The target is a DUF5348 domain-containing protein from Ktedonobacterales. Its binding site is mostly strand surface, where glycines lie among hydrophobic and charged side chains, bordered by short loops. The binder is a nanobody, and both chains are numbered sequentially rather than by an antibody scheme. All structures and binding outcomes here are computed, not measured.

Target sequence: MRKRVREGILIRDENKRYCLHELGVPLERALTFTSGYSAEIWLNREWIAGCIEGDGQDYWFFVEGGRRFLLPEHMKARYTELH

Starting nanobody: QVQLQESGGGLVQAGGSLRLSCAASGTIISNSRMGWYRQAPGKEREFVAAIWSNGNINYADSVKGRFTISRDNAKNTVYLQMNSLKPEDTAVYYCAVKNFDRALNVVNPYWGQGTQVTVSS

Folding the sequences together gives this model.
């Protein structure tokens, strides 16, 4: 089993959902995050692991232990897949 | 192998109450993030509530004050007490488990099969 790390910039699409815009990938193929997705965001010079949760109004990033903040736009993020 | 079995869904009149249960096997819920999500027809699955391994709890704003997540570690079961139900709470409700692991097991959650909740006006 191999890990694949996809890295890009968080952007919002026309439906206000968050997508991972990877270098060299057309926007129509960008990964769209839905509630429950795990991701890491680059914040304060470190990768912070958490989960992306939409609640019908806003998207939140929840860090282990339950702290949360509104998911930022234009932040570096990465998503790890297992193959 | 992780398995989640939801129960307690059904038909209830607006203003009523319902208690959902999620029995887990293949994982220890006290070491995990346990969550409830819901999906109404034509909508994306959305976050409802979560209880973290340290006991901290999150709720979606739309359910705060009406829903209560809890767990029974001895029974390896998580609950969602739903009070003051509204027709807009009608959805399939899913239990989910997620482990945060520095060994890069930060993956999408394991999902249950779901249980239907229908709130009549």
């Amino acid at each position: 089993m191999r890990k694949r790390v996809r890295e890009g910039i968080l952007i919002r699409d026309e439906n206000k959902r968050y997508c991972l815009h990877e270098l060299g990938v057309p926007l129509e193929r960008a990964l769209t995050f839905t509630s429950g997705y795990s991701a890491e965001i680059w914040l304060n010079r470190e990768w912070i692991a958490g989960c992306i949760e939409g609640d019908g109004q806003d998207y939140w990033f929840f860090v282990e232990g339950g702290r949360r903040f509104l998911l930022p736009e234009h932040m570096k993020a990465r998503y790890t897949e297992l193959h | 192998q992780v398995q989640l079995q939801e129960s307690g869904g059904g038909l209830v009149q607006a203003g009523g109450s319902l208690r959902l249960s999620c029995a887990a096997s293949g994982t220890i819920i006290s070491n995990s993030r346990m969550g409830w999500y819901r999906q109404a027809p034509g909508k994306e699955r959305e976050f409802v509530a979560a209880i973290w391994s340290n006991g901290n709890i999150n709720y979606a704003d739309s359910v705060k004050g009406r829903f209560t997540i809890s767990r029974d570690n001895a029974k390896n079961t998580v609950y969602l007490q739903m009070n003051s139900l509204k027709p807009e709470d009608t959805a399939v409700y899913y239990c989910a488990v997620k482990n945060f692991d520095r060994a890069l097991n930060v993956v999408n959650p394991y999902w249950g099969q779901g249980t239907q909740v229908t709130v009549s006006s």

The nanobody's CDR2 lies along target residues Phe62 to Gly66, and its CDR3 covers the region around target Gly36 and Cys51. Its framework also takes part, reaching target Arg17, Glu53 and Gly54. Substitutions always refer to the nanobody, and this design is the first running best.

## Trial 1: positions 33 and 58

Arg33→Tyr replaces a CDR1 residue that rests on target Cys51 and forms a salt bridge with Glu53. Asn58→Tyr, in CDR2, replaces one that touches target Phe62 and hydrogen-bonds to the Gly66 backbone. When it comes to this pair, predicted binding gets worse.

Tyr33 offers Glu53 only a neutral hydrogen bond, while Tyr58 keeps the old contacts and extends to target Arg68. Binder Glu46 loses target Asp55 and Gly56, so the added bulk may disturb the fit elsewhere.

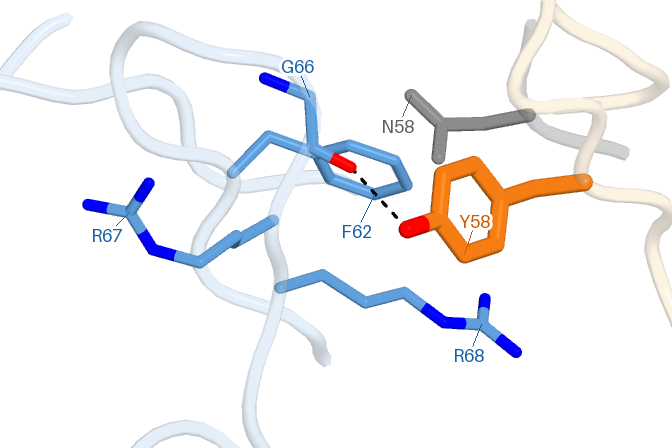
Asn58→Tyr beside target Phe62, Gly66 and Arg68, with the old side chain gray, the new one orange and the target blue. Each close-up shows one of several predicted models, with close polar atoms joined by dashes; only those that persist from model to model count as bonds in the text.

## Trial 2: positions 32 and 58

Asn58→Tyr is paired with Ser32→Asn, at a CDR1 position without steady target contact. Given these substitutions, the variant is expected to fall far short of the running best. It has no reliable docked pose, so contacts cannot explain the loss.

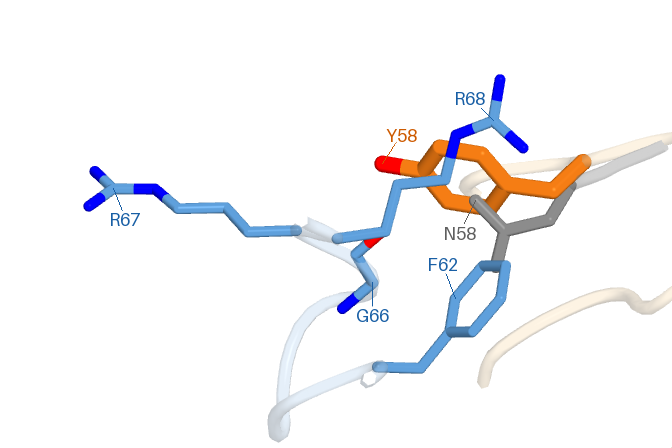
Asn58→Tyr with target Phe62, Gly66, Arg67 and Arg68.

## Trial 3: positions 33 and 98

Arg33→Tyr comes with Lys98→Asn in CDR3, where the lysine touches target Cys51 and hydrogen-bonds to Ser38 and the Gly36 backbone. Together they push predicted binding sharply downward. The placement is uncertain, but removing both positive charges near acidic target Glu53 is a plausible cause.

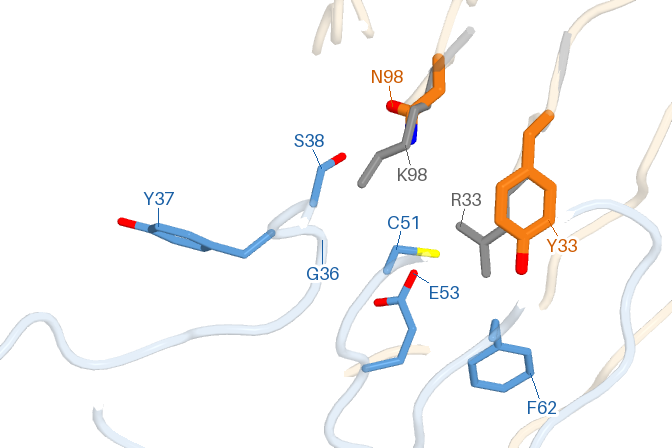
Lys98→Asn and Arg33→Tyr laid onto the earlier pose, near target Gly36, Ser38, Cys51 and Glu53.

## Trial 4: positions 32, 33 and 58

Ser32→Asn, Arg33→Tyr and Asn58→Tyr are combined, altering the residues that meet target Glu53 and Phe62. Predicted affinity goes down.

The pose shifts: binder Lys98 takes over the salt bridge to target Glu53, Trp52 loses target Glu64, and Asn32 finds no steady partner. The loss is milder than in trial 2, suggesting that Tyr33 helps in this background.

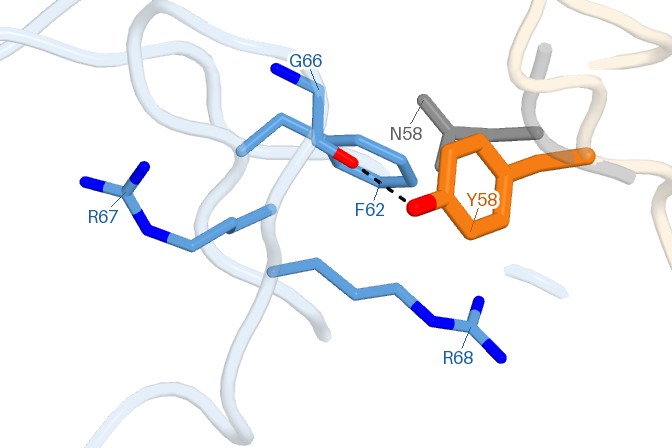
Asn58→Tyr among target Phe62, Gly66 and Arg68.

## Trial 5: positions 56 and 59

In CDR2, Asn56→His changes a hydrogen-bond partner of the target Gly65 backbone, and Tyr59→Phe changes a residue that grazes target Arg68. Built from the running best, this variant is predicted to be much the weaker binder. No convincing complex emerges; histidine may not reproduce asparagine's hydrogen-bond geometry.

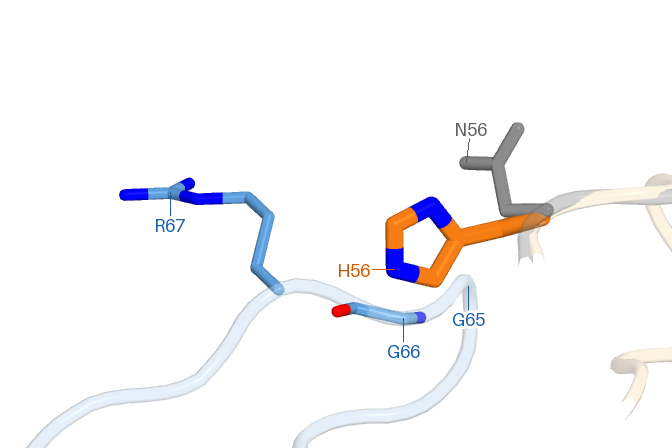
Asn56→His laid onto the earlier pose, beside target Gly65, Gly66 and Arg67.

## Trial 6: positions 104 and 106

Leu104→Glu and Val106→Arg put charges on CDR3 residues that only brush target Lys3 and Ser38, respectively. With this pair, modelled binding gets much worse, and the docking is unresolved. Such faint contacts explain little, though the hydrophobic side chains may support the loop's shape.

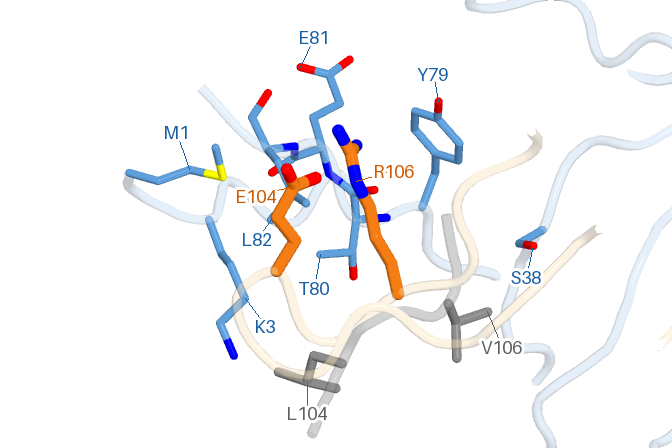
Leu104→Glu and Val106→Arg laid onto the earlier pose, near target Lys3, Ser38 and Thr80.

## Trial 7: positions 33, 54 and 56

Arg33→Ala removes the side chain meeting target Cys51 and Glu53. Asn54→Tyr and Asn56→Arg enlarge CDR2 residues that respectively skim and hydrogen-bond to target Gly65. The variant is expected to fall well below the running best. It cannot be placed confidently, and either the lost salt bridge or crowding at the glycine loop could be responsible.

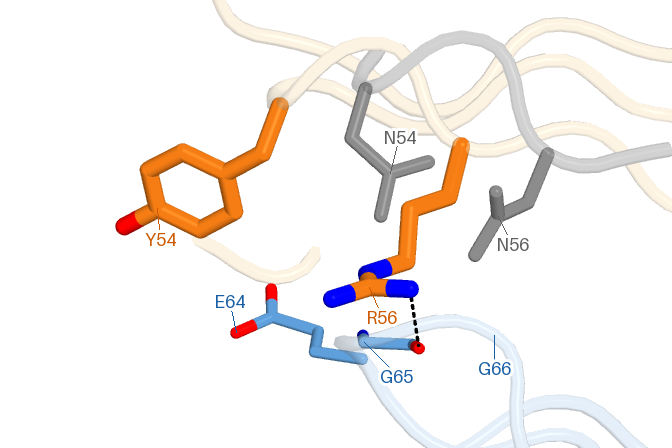
Asn56→Arg and Asn54→Tyr by target Glu64, Gly65 and Gly66.

## Trial 8: positions 56, 58 and 100

Asn56→Asp and Asn58→Ser alter the partners of the target Gly65 and Gly66 backbone. Phe100→Leu removes a CDR3 ring lying on target Gly50 and Cys51. These substitutions push predicted binding downward.

Asp56 and Ser58 still touch the target but lose their hydrogen bonds, and Leu100 makes no lasting contact. Aspartate cannot donate a hydrogen bond as an amide does, and serine may be too short.

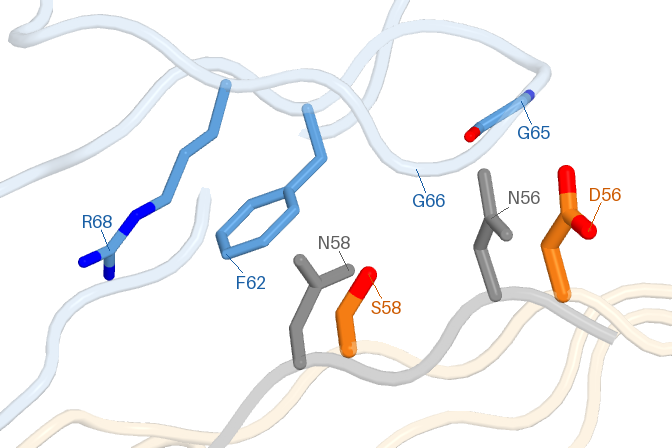
Asn58→Ser and Asn56→Asp near target Phe62, Gly65 and Gly66.

## Trial 9: positions 52, 58 and 98

Trp52→Leu replaces the CDR2 ring spanning target Phe62 to Gly66. It comes with Asn58→Tyr, next to the same stretch, and Lys98→His, facing target Gly36, Ser38 and Cys51. Predicted affinity drops.

Leu52 scarcely reaches Gly66, Tyr58 retains only Phe62, and His98 loses Ser38. Binder Asn56 also loses its bond to target Gly65. Leucine probably cannot cover the broad surface that tryptophan does.

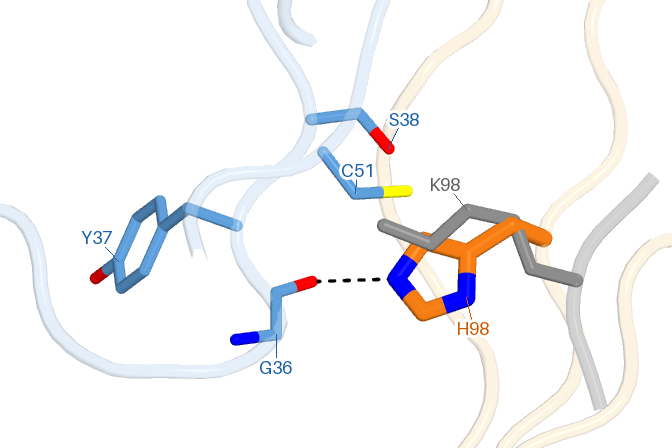
Lys98→His with target Gly36, Tyr37, Ser38 and Cys51.

## Trial 10: positions 58, 106 and 108

Asn58→Arg changes the partner of target Gly66, and Val106→Phe enlarges a residue close to target Ser38. Asn108→Asp adds charge to a CDR3 residue that touches target Tyr37 and hydrogen-bonds to Tyr79. The result is predicted to be a far weaker binder than the running best. Without a dependable pose, the cause remains open.

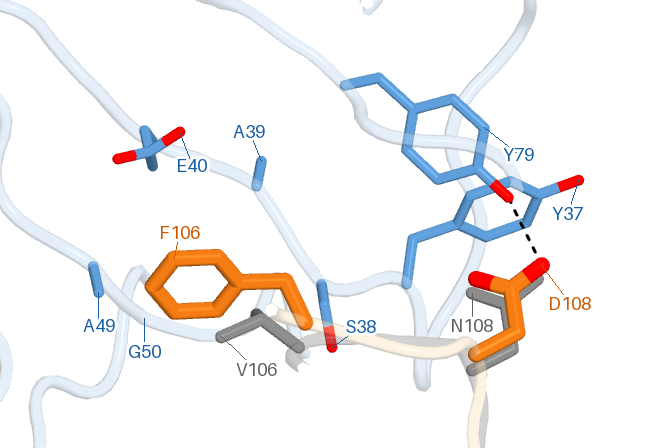
Val106→Phe and Asn108→Asp near target Tyr37, Ser38 and Tyr79.

## Trial 11: positions 100 and 109

In CDR3, Phe100→Tyr adds a hydroxyl to the ring on target Gly50 and Cys51, and Pro109→Asp replaces a proline resting on target Gly36. For this pair, computed binding gets worse.

Asp109 hydrogen-bonds to target Ser38, but Tyr100 has no steady contact and binder Asn108 leaves target Tyr37. Losing the rigid proline may let the loop rearrange.

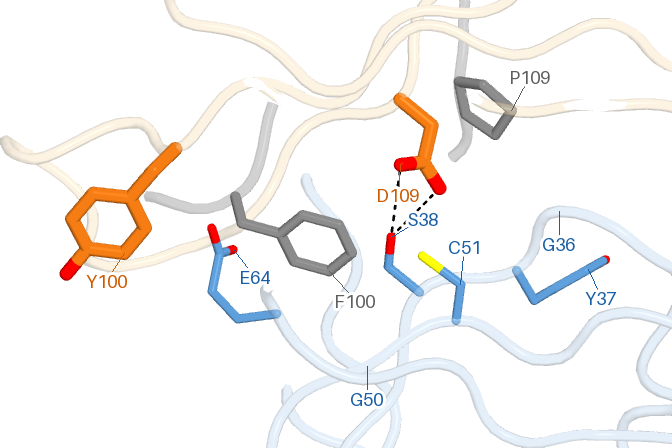
Pro109→Asp and Phe100→Tyr with target Gly36, Ser38, Gly50 and Cys51.

## Trial 12: positions 52 and 54

Trp52→Leu again removes the ring over target Phe62 to Gly66, now with Asn54→Asp at the edge of target Gly65. The variant is expected to trail the running best by a wide margin. Its pose is undetermined, but reduced packing and a negative charge near target Glu64 could both hurt.

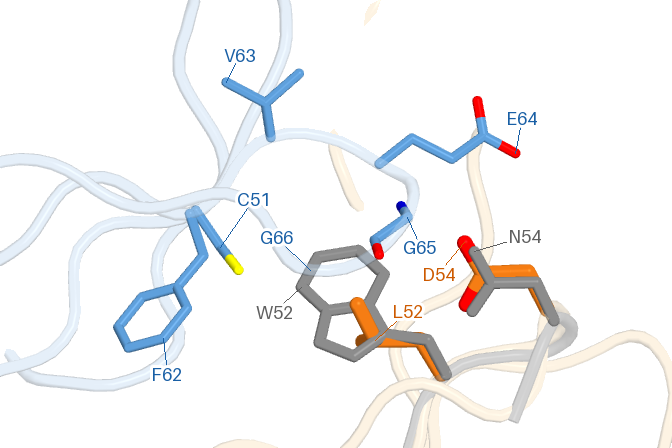
Trp52→Leu and Asn54→Asp laid onto the earlier pose, along target Phe62 to Gly66.

## Trial 13: positions 29 and 33

Ile29→Leu changes a CDR1 residue with no steady target contact, and Arg33→Tyr again replaces the salt bridge to target Glu53. The pair pushes predicted binding upward and is carried forward as the running best.

Tyr33 hydrogen-bonds to Glu53 and lies against both target Cys51 and Phe62. Binder Asn31 and Phe100 reach target Glu64 and Val63, respectively. The ring may suit this partly hydrophobic patch, although Leu29, still off the interface, could contribute through loop shape. Binder Glu46 loses the same contacts as in trial 1, so that loss alone does not decide the outcome.

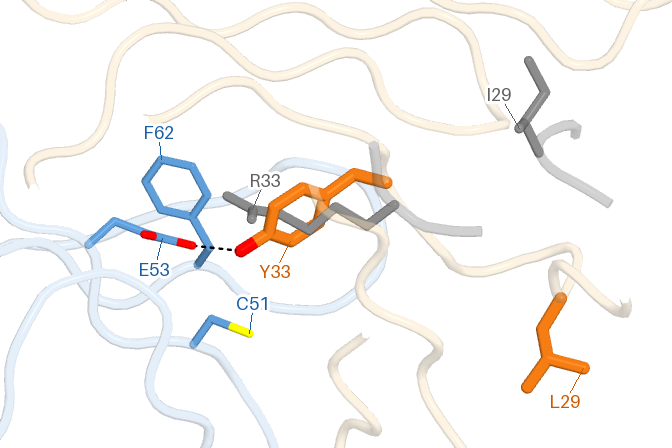
Arg33→Tyr and Ile29→Leu, with target Cys51, Glu53 and Phe62.

## Trial 14: positions 54, 98 and 107

In the new running best, Asn54→His and Lys98→Tyr replace residues that hydrogen-bond to the backbones of target Gly65 and Gly36, respectively. Val107→Ile enlarges a CDR3 residue lying against target Ser38 and Ala49 to Cys51. Predicted affinity falls steeply, and no credible pose is found. Larger side chains may crowd these close contacts, and Lys98's charge is lost too.

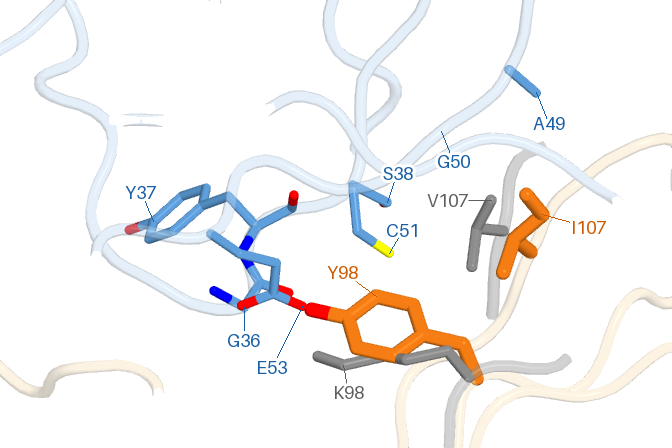
Val107→Ile and Lys98→Tyr laid onto the earlier pose, near target Gly36, Ser38, Gly50 and Cys51.

## Trial 15: positions 31, 33 and 59

Asn31→Tyr replaces a CDR1 contact with target Glu64. Tyr33→Phe removes the hydroxyl bonded to target Glu53, and Tyr59→His changes a residue just reaching target Arg68. The variant is predicted to be the stronger binder and becomes the running best, keeping all three substitutions.

The new side chains hardly explain this: Tyr31 has no steady contact, and Phe33 and His59 only graze the target. The benefit may be indirect, since binder Ser32 now hydrogen-bonds to target Glu64, Glu46 regains target Asp55, and Asn54 settles against target Gly65.

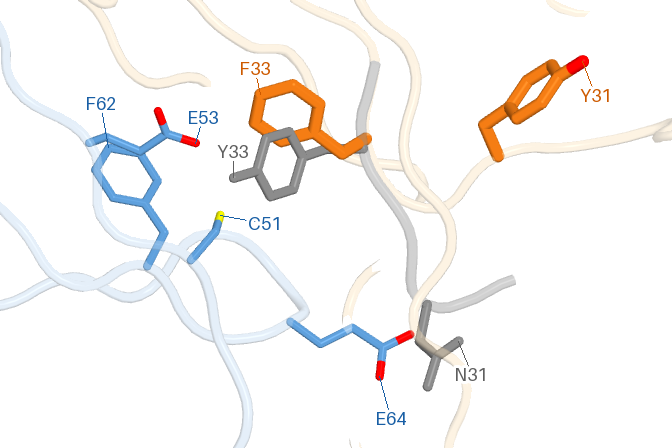
Tyr33→Phe and Asn31→Tyr near target Cys51, Glu53, Phe62 and Glu64.

## Trial 16: positions 33 and 58

Phe33→Tyr restores the hydroxyl beside target Glu53, while Asn58→Tyr replaces the amide meeting target Phe62 and Gly66. When it comes to this pair, predicted binding gets far worse.

Tyr33 bonds to Glu53 and Tyr58 spreads to target Arg68, but binder Ser32 loses target Glu64. Every variant containing Tyr58 loses ground, suggesting that its extra contact comes at a cost, although it is never tested alone.

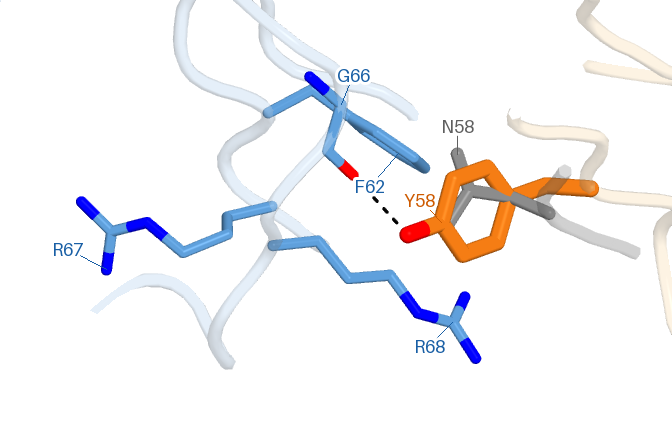
Asn58→Tyr against target Phe62, Gly66 and Arg68.

## What the target asks of a binder

The best design overall comes from trial 15 and carries Ile29→Leu, Asn31→Tyr, Arg33→Phe and Tyr59→His. It is predicted to bind far better than the start, with moderate confidence in the interface.

Final nanobody: QVQLQESGGGLVQAGGSLRLSCAASGTILSYSFMGWYRQAPGKEREFVAAIWSNGNINHADSVKGRFTISRDNAKNTVYLQMNSLKPEDTAVYYCAVKNFDRALNVVNPYWGQGTQVTVSS

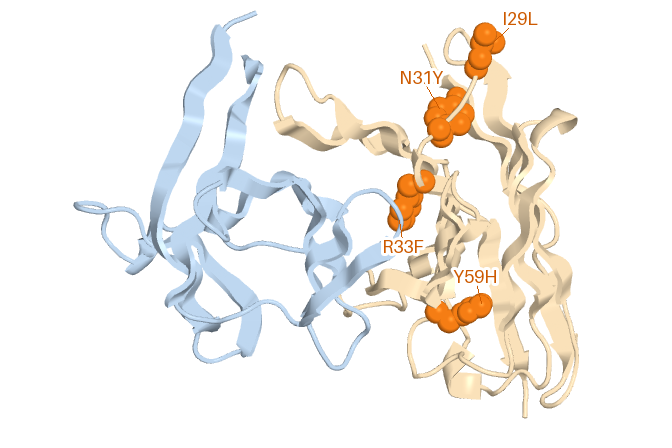
The final complex, with the target pale blue, the binder pale orange and the side chains that differ from the start as orange spheres.

The predictions favor broad rings over the target's flat, glycine-rich surface: binder Trp52 across target Phe62 to Gly66, and Phe100 on target Gly50, Val63 and Glu64. They favor compact amides at binder positions 54, 56 and 58 to hydrogen-bond with the backbone at target Gly65 and Gly66, and a small hydroxyl at position 32 for target Glu64.

Target Glu53 is met by the positive charge of binder Lys98 and the hydroxyl of binder Tyr37, while position 33 can be a neutral aromatic. The unchanged framework supplies Glu44 for target Arg17 and Phe47 for target Glu53, Gly54 and Phe62. In CDR3, Asn105 meets target Glu40, Val106 meets Thr80, and Val107 meets Ser38 and Gly50.

The predictions disfavor variants that shrink Trp52, replace Lys98, Phe100 or the CDR2 asparagines, or add bulk or charge to CDR3 positions 104 to 109. Because substitutions always come in groups, these preferences are inferences from combinations.